# Side-chain changes in a nanobody against a DUF2288 protein

The target was a DUF2288 domain-containing protein from Pseudomonadota.

Target sequence: MSESVSRETLEKAKLNQETSKIAWSELQRYFAQGVVLRVDDSLDLIDVSYQVSVDNKSAVEAWVEQGVLGAVSDEQAQSWFADDRELWAVVVRPWVLVQERVQERF

Starting nanobody, numbered sequentially along the chain: QWQLVESGGGLVQAGGSLRLSCTASGRPVSSFANGWYRQTAGNEREWVAFIRTTGFLVYADSVKGRFTISRDNAKNTVYLQMNSLKPEDTAVYYCARHEAEILELSPELYWGQGTPVTVSS

Structure prediction before any mutation:
């Protein structure tokens, strides 16, 4: 591999820069549209968002089967609405991936 | 071949009411998130209200308390009841259906033809 930065590394860096804390109230329209994906705390939000960005259906299917990726349920949404929960979010258009807890970086 | 057909638009005075209907052919409205967008000339479409498959309702802040979305599964129809209309509600209103499929990474969005609403002052 050359010493140049790979496309994956560059795209993950971009996704990391675009990741921000957002109150759940700001995501209501995306929740209504069904495009908000909950990412379990066991996964790296940036890794997941990258695989979505490159249309990696096999990875997505595996995570959904494991129960660590999926749609936000109405029950979860109501809980987050009650205290206007802050979530880490990244947009991979038209999807919005959210995670309650930031894994320690690296 | 399925489609979304809006009706019920028209001219109404400020403070008045209109009820928009969106009838779907094909798959049931209860199987998808359905809702309404609106568009004024020269602007992008903005969301108005949605009803999720479960019946959960979501409204834009600008219409809360004035607009009500509902559906009638037997008629395969989604409604938008618009009360206390203001001139700024003037727009073309589009019925929309979101068919987002995570396992296929396929975020399909379908539109009706639009029904114009004019609210005169």
């Amino acid at each position: 591999m050359s010493e140049s930065v790979s496309r994956e590394t560059l795209e993950k860096a971009k996704l990391n820069q675009e990741t921000s804390k957002i109150a759940w109230s700001e995501l209501q329209r995306y929740f209504a549209q069904g495009v908000v994906l909950r990412v379990d705390d066991s996964l790296d939000l940036i890794d997941v968002s990258y695989q979505v960005s490159v249309d990696n259906k096999s990875a997505v299917e595996a995570w959904v089967e494991q129960g660590v990726l999926g749609a936000v349920s109405d029950e979860q949404a109501q809980s987050w609405f009650a205290d206007d929960r802050e979530l880490w979010a990244v947009v991979v258009r038209p999807w919005v991936l959210v995670q309650e807890r930031v894994q320690e970086r690296f | 071949q399925w489609q979304l057909v809006e009706s019920g638009g028209g001219l109404v005075q400020a403070g008045g009411s209109l009820r928009l209907s969106c009838t779907a052919s094909g798959r049931p409205v209860s199987s998808f998130a359905n809702g309404w967008y609106r568009q004024t000339a020269g602007n992008e479409r903005e969301w108005v209200a949605f009803i999720r498959t479960t019946g959960f309702l979501v409204y834009a802040d600008s219409v809360k308390g004035r607009f009500t979305i509902s559906r009638d599964n037997a008629k395969n129809t989604v409604y938008l009841q618009m009360n206390s209309l203001k001139p700024e509600d003037t727009a073309v209103y589009y019925c929309a259906r979101h068919e987002a499929e995570i396992l296929e990474l396929s975020p399909e969005l379908y539109w009706g033809q639009g029904t114009p609403v004019t609210v005169s002052s």

All structures and binding effects described here were predicted rather than measured, and experiments might show something different.

## The CDR2 salt bridge

The first mutant, Arg52Trp, greatly reduced predicted binding, and the starting design remained the running best. Arg52, in the binder's CDR2, had formed a salt bridge with target Asp74, hydrogen-bonded to the backbone of target Phe31, and rested against that residue and its neighbor Ala32. With tryptophan, the nanobody could not be placed reliably on the target. A rigid, neutral ring probably could not replace arginine's combination of reach, charge and hydrogen bonding.

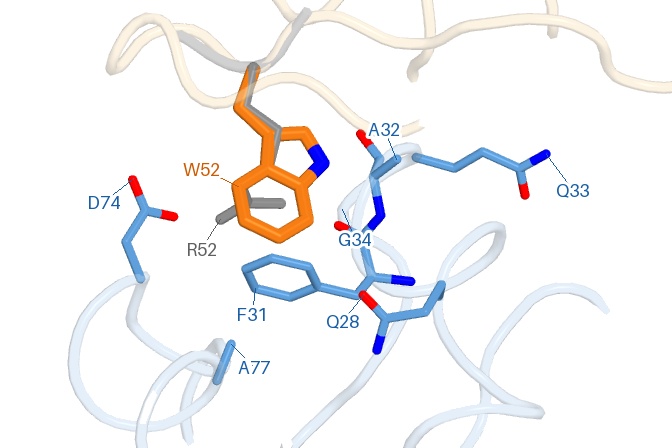
Arg52Trp laid onto the earlier design's pose, with the old side chain gray, the new one orange, and target residues including Phe31, Ala32 and Asp74 blue. The close-ups each come from a single predicted structure, whose polar contacts are dashed; some don't hold up in repeat predictions, and the text doesn't count them.

## CDR3 around target Trp95

Predicted binding improved with Glu101Asp, which became the running best. Both acids only grazed target Trp95, but in the mutant the adjacent binder residue Ala100 gained a contact with target Gly34. Shortening the side chain may have helped CDR3 settle against the target, since the aspartate made no new contact of its own.

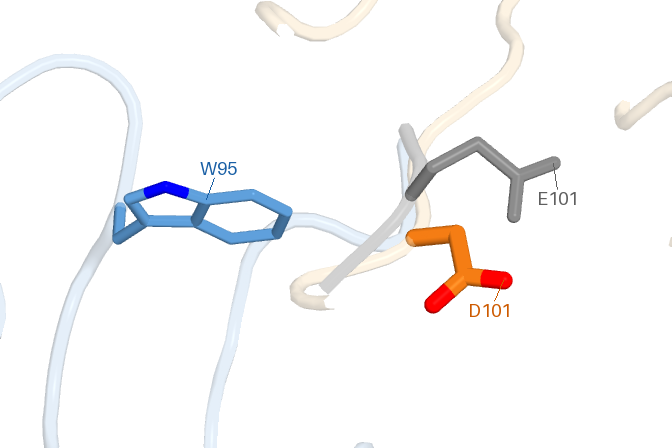
Glu101Asp beside target Trp95.

Pro107Phe, further along CDR3, greatly improved predicted binding and was also carried forward. Proline had lain against target Val35, Pro94 and Trp95. Phenylalanine kept Val35 and Pro94 and exchanged Trp95 for target Gln33, while binder Phe50 gained a contact with target Arg29. The larger ring may have covered this mostly nonpolar patch more fully, although freeing the backbone from proline's constraint could also have contributed.

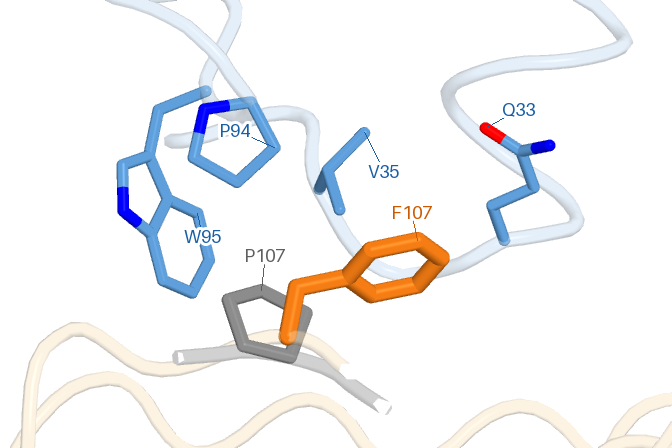
Pro107Phe among target Gln33, Val35, Pro94 and Trp95.

## The contact surfaces of CDR2 and CDR3

Thr54His sharply reduced predicted binding and was not kept. The CDR2 threonine had sat against target Asp74 and hydrogen-bonded to it, whereas histidine hardly touched it. Contacts of binder Phe50 with target Arg29 and binder Leu105 with target Val52 also disappeared. Histidine can donate a hydrogen bond, so the difficulty was probably one of size and geometry.

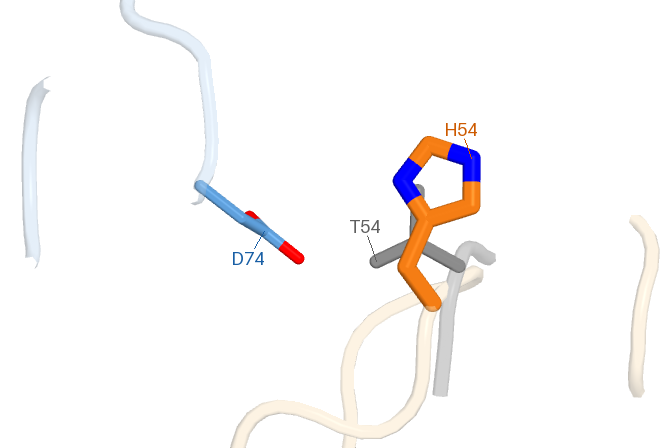
Thr54His beside target Asp74.

Ile102Thr, in CDR3, caused a large reduction in predicted binding and was dropped. Isoleucine had nestled among target Leu37, Val64, Leu69 and Gly70, and the threonine mutant yielded no dependable model of the complex. Both side chains branch at the beta carbon, but threonine is smaller and bears a hydroxyl, which likely suited this hydrophobic patch poorly.

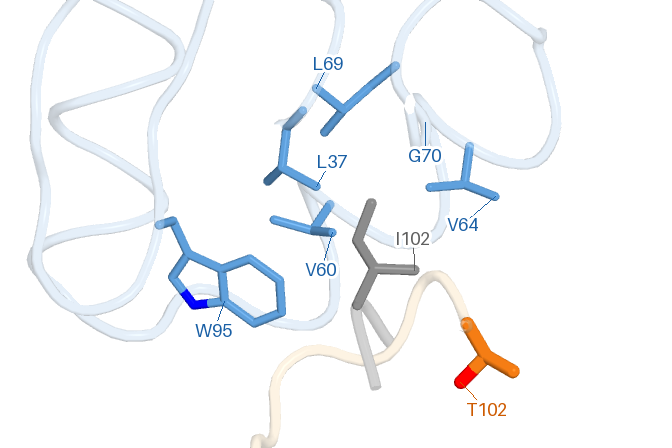
Ile102Thr laid onto the earlier design's pose, with target residues including Leu37, Val64, Leu69 and Gly70.

With Phe56Ile, predicted binding was reduced, so the phenylalanine stayed. Its ring had extended from CDR2 across target Phe31, Asp74 and Gln78, of which isoleucine reached only Asp74. Elsewhere, binder Phe50, Val58 and Leu105 lost touch with target Arg29, Phe31 and Val52, respectively. Hydrophobicity alone was apparently not enough at a site that accommodated a broad, flat ring.

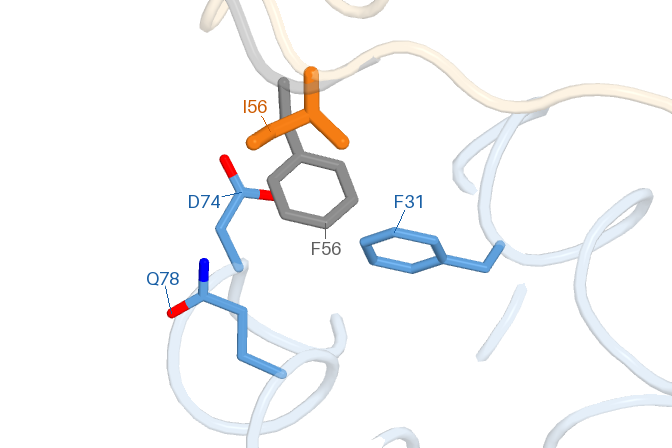
Phe56Ile with target Phe31, Asp74 and Gln78.

The CDR3 change Ser106Phe reduced predicted binding and was set aside. Like serine, phenylalanine merely brushed target Trp95. Binder Leu105 traded target Val52 for Lys57, and binder Phe107 lost its contact with target Gln33. The added bulk seems to have disturbed its neighbors without finding a surface of its own.

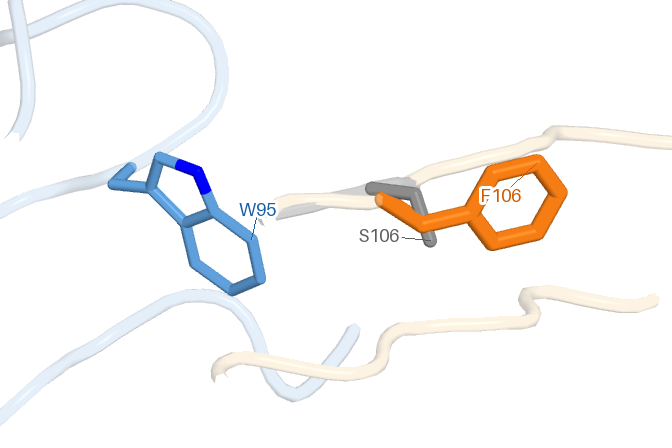
Ser106Phe beside target Trp95.

Arg52Tyr left predicted binding greatly reduced, and arginine was retained. No trustworthy binding arrangement emerged for this mutant. Tyrosine offers a hydroxyl for hydrogen bonding but no positive charge to pair with target Asp74, and its ring may also have fitted badly where arginine had reached the backbone of target Phe31.

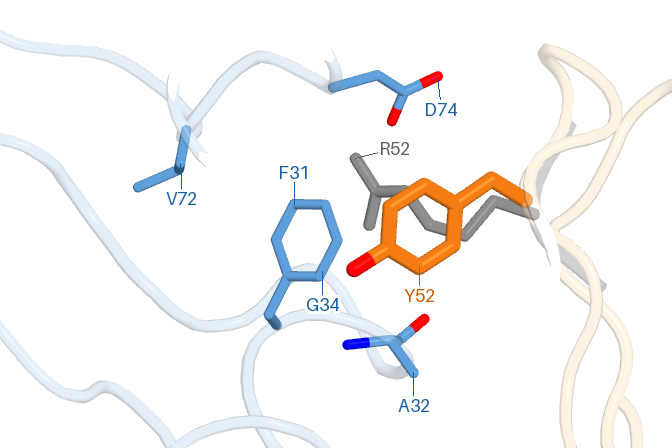
Arg52Tyr laid onto the earlier design's pose, with target residues including Phe31, Ala32 and Asp74.

Predicted binding was also much reduced by Thr54Tyr, which was discarded. The hydrogen bond to target Asp74 gave way to a glancing contact, and binder Trp47, Phe56 and Val58 parted from target Gln28, Asp74 and Phe31, respectively. Together with the histidine mutant, this suggested that the site needed a donor held close to the backbone, and that a hydroxyl at the end of a ring was no substitute.

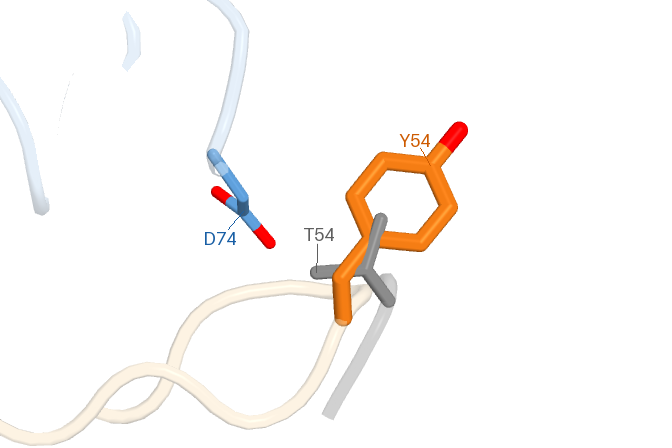
Thr54Tyr beside target Asp74.

Arg52Trp, now made in the design carrying Glu101Asp + Pro107Phe, again greatly reduced predicted binding and was not adopted. As before, the nanobody's position on the target became uncertain. The gains in CDR3 apparently could not compensate for removing the arginine that linked target Asp74 and Phe31.

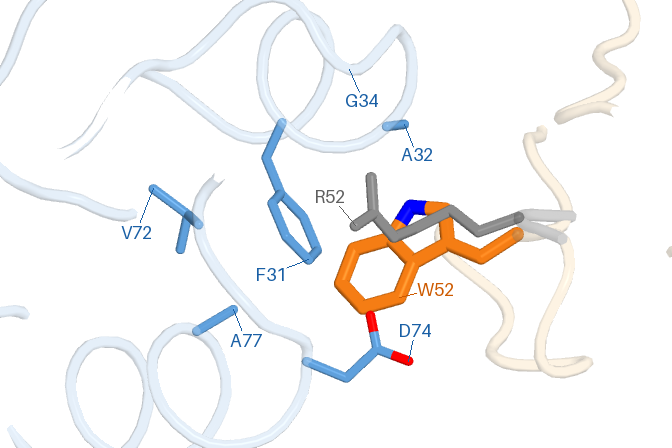
Arg52Trp laid onto the earlier design's pose, with target residues including Phe31, Val72 and Asp74.

## The margins of the CDR3 contact

Glu104Trp strongly reduced predicted binding, and the running best stood. Glutamate had only skimmed target Asp55 and Lys57. Tryptophan leaned on Lys57, while binder Leu105 lost its contact with target Val52. These small shifts did not explain so large an effect. Loss of a longer-range attraction to the lysine was one possible cause, and the cost of a large ring in polar surroundings was another.

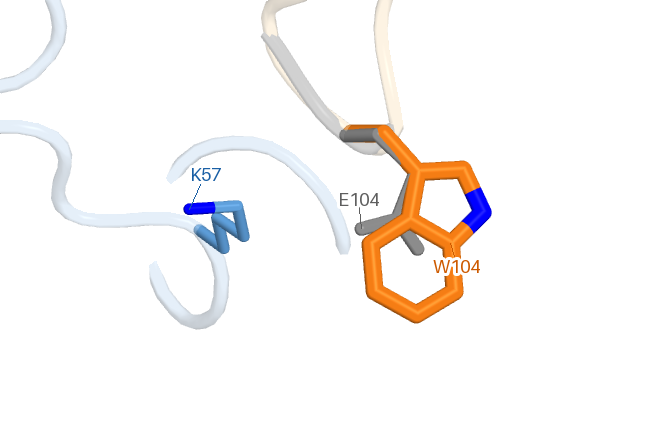
Glu104Trp beside target Lys57.

Leu109Glu improved predicted binding and joined the running best. Leucine had made no consistent contact with the target, and glutamate came only into marginal contact with target Gln33. Direct interactions therefore explained little. A polar side chain may simply have been more comfortable than a hydrophobic one at the edge of the interface.

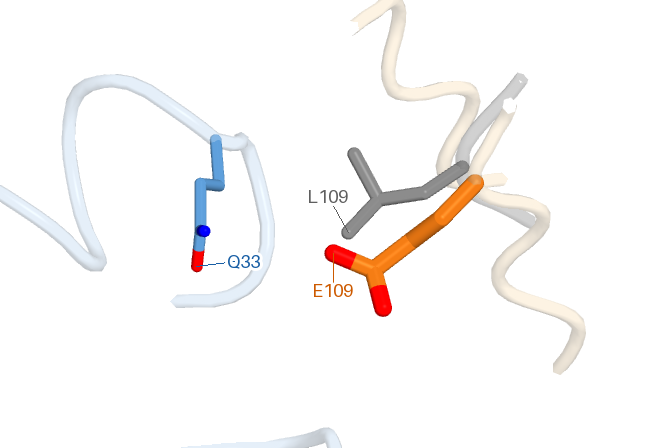
Leu109Glu beside target Gln33.

At the same position, Glu109Ser left predicted binding essentially unchanged, and glutamate was kept. Serine gave up the faint contact with target Gln33 at no evident cost. This suggested that the preceding improvement owed more to replacing leucine with a polar residue than to the negative charge.

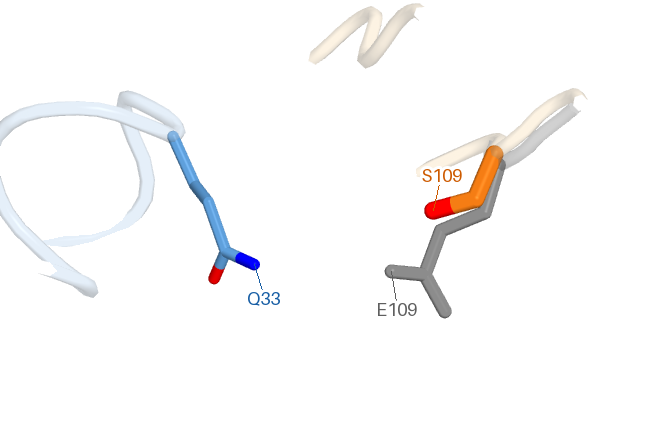
Glu109Ser beside target Gln33.

Predicted binding was about the same with Asp101His, so aspartate remained. Histidine likewise scarcely met target Trp95, although the neighboring binder residue Ile102 shifted its contacts from target Val60, Val64 and Leu69 to Ala71 and Trp95. Since histidine matched aspartate and aspartate had outperformed glutamate, negative charge did not appear to decide the preference here.

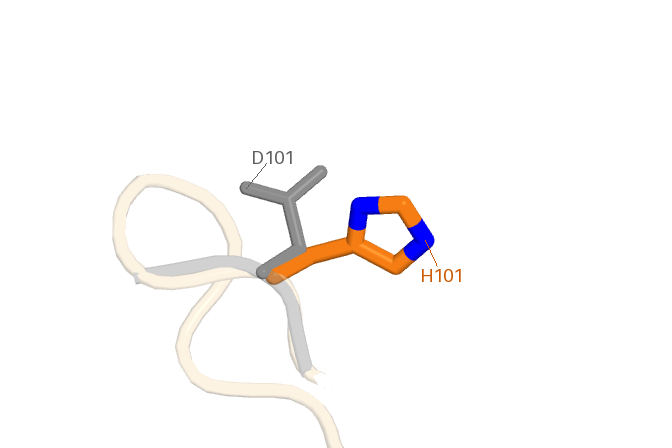
Asp101His, with no target residue close enough to be drawn.

## CDR3 against target Asp55 and Lys57

Leu105Arg reduced predicted binding and was not carried forward. Leucine had rested against target Asp55, Lys57, Val60 and Trp95. Arginine formed a salt bridge with Asp55, but gave up the other packing and brought its positive charge near Lys57. Binder Ile102 also lost target Val64, Leu69 and Gly70 while gaining Trp95. Repulsion and the loss of leucine's nonpolar contacts plausibly outweighed the new ion pair.

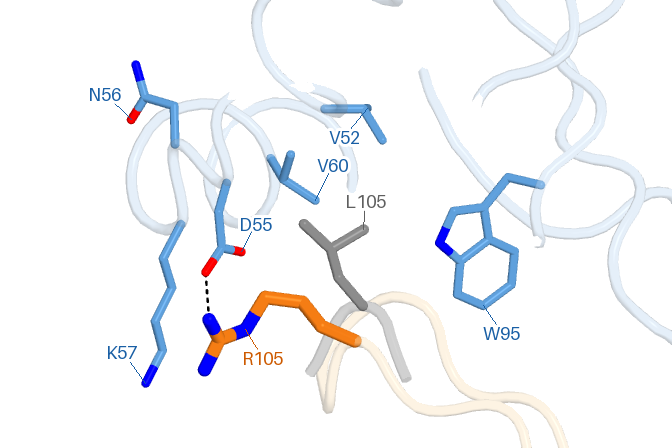
Leu105Arg among target residues including Asp55, Lys57, Val60 and Trp95.

Leu105Phe made no appreciable difference to predicted binding, and leucine stayed. The ring retained target Asp55, Lys57 and Val60, lost Trp95, and added Val52 and Asn56. Binder Ile102 changed partners just as it had in the arginine mutant, so that rearrangement alone was unlikely to explain arginine's penalty. The position seemed to accept either an aliphatic or an aromatic hydrophobic side chain.

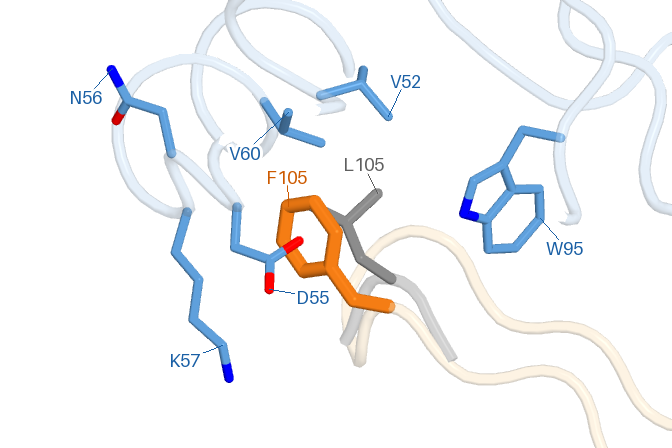
Leu105Phe among target Val52, Asp55, Asn56, Lys57, Val60 and Trp95.

## CDR1 and the base of CDR3

After Ala33Val in the binder's CDR1, predicted binding was practically unchanged, and alanine was retained. Both side chains lay against target Gln33. Binder Arg52 gained a hydrogen bond to the backbone of target Ala32, with no clear benefit. There appeared to be room for a slightly larger residue, but little need for one.

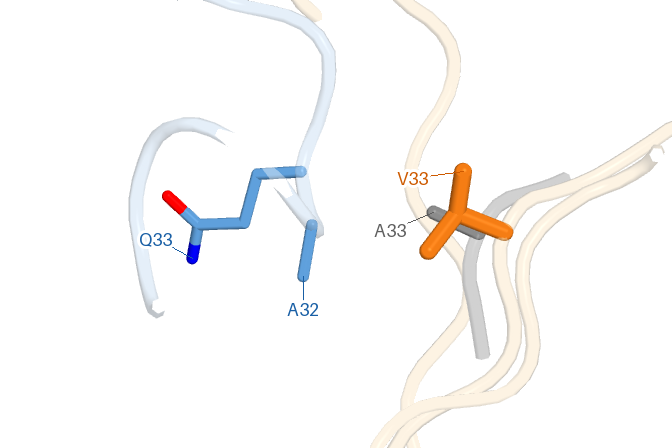
Binder Ala33Val with target Ala32 and Gln33.

Glu99Arg also left predicted binding much as it was and did not displace the running best. Neither side chain engaged the target in any sustained way from this position early in CDR3, which probably explained why even a reversal of charge was tolerated.

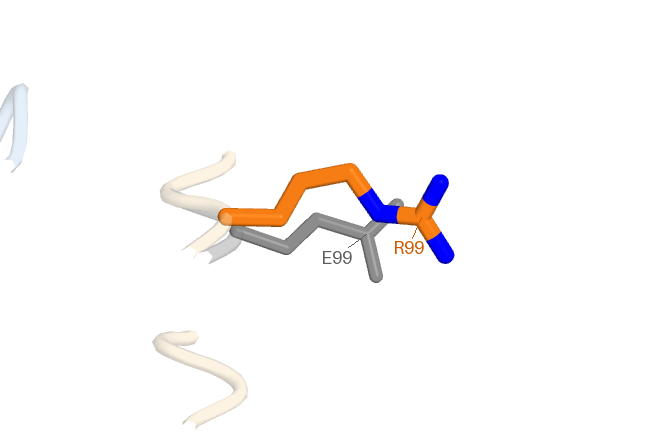
Glu99Arg, with no target residue close enough to be drawn.

## The interface as a whole

The best design overall was Glu101Asp + Pro107Phe + Leu109Glu. Its predicted binding was greatly improved over that of the starting nanobody, and its interface was modelled with confidence.

Final sequence: QWQLVESGGGLVQAGGSLRLSCTASGRPVSSFANGWYRQTAGNEREWVAFIRTTGFLVYADSVKGRFTISRDNAKNTVYLQMNSLKPEDTAVYYCARHEADILELSFEEYWGQGTPVTVSS

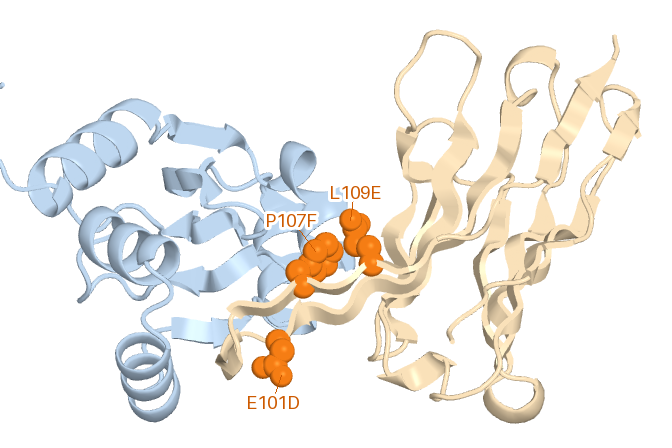
The whole final complex, with the target pale blue, the binder pale orange, and the side chains of Glu101Asp + Pro107Phe + Leu109Glu as orange spheres.

In CDR2, the predictions favored a precise arrangement around target Asp74 and Phe31: a long, positive arginine at binder position 52, a compact hydrogen-bonding threonine at 54, and an aromatic ring at 56. Binder Tyr37, Trp47, Phe50, Val58 and His98 met the target helix around Arg29 and Gln33, but were never varied, so their importance remained untested.

In CDR3, the predictions favored hydrophobic side chains where the loop lay on the target: isoleucine at 102 against target Leu37, Val64 and Leu69, leucine or phenylalanine at 105 against target Val60, and phenylalanine at 107 against target Val35 and Pro94. At the margins they favored polar residues, namely aspartate or histidine at 101, glutamate at 104, serine at 106, and glutamate or serine at 109.

The changes to avoid, on these predictions, were rings at binder positions 52 and 54, loss of the ring at 56, a small polar residue at 102, positive charge at 105 beside target Lys57, and aromatic bulk at 104 or 106.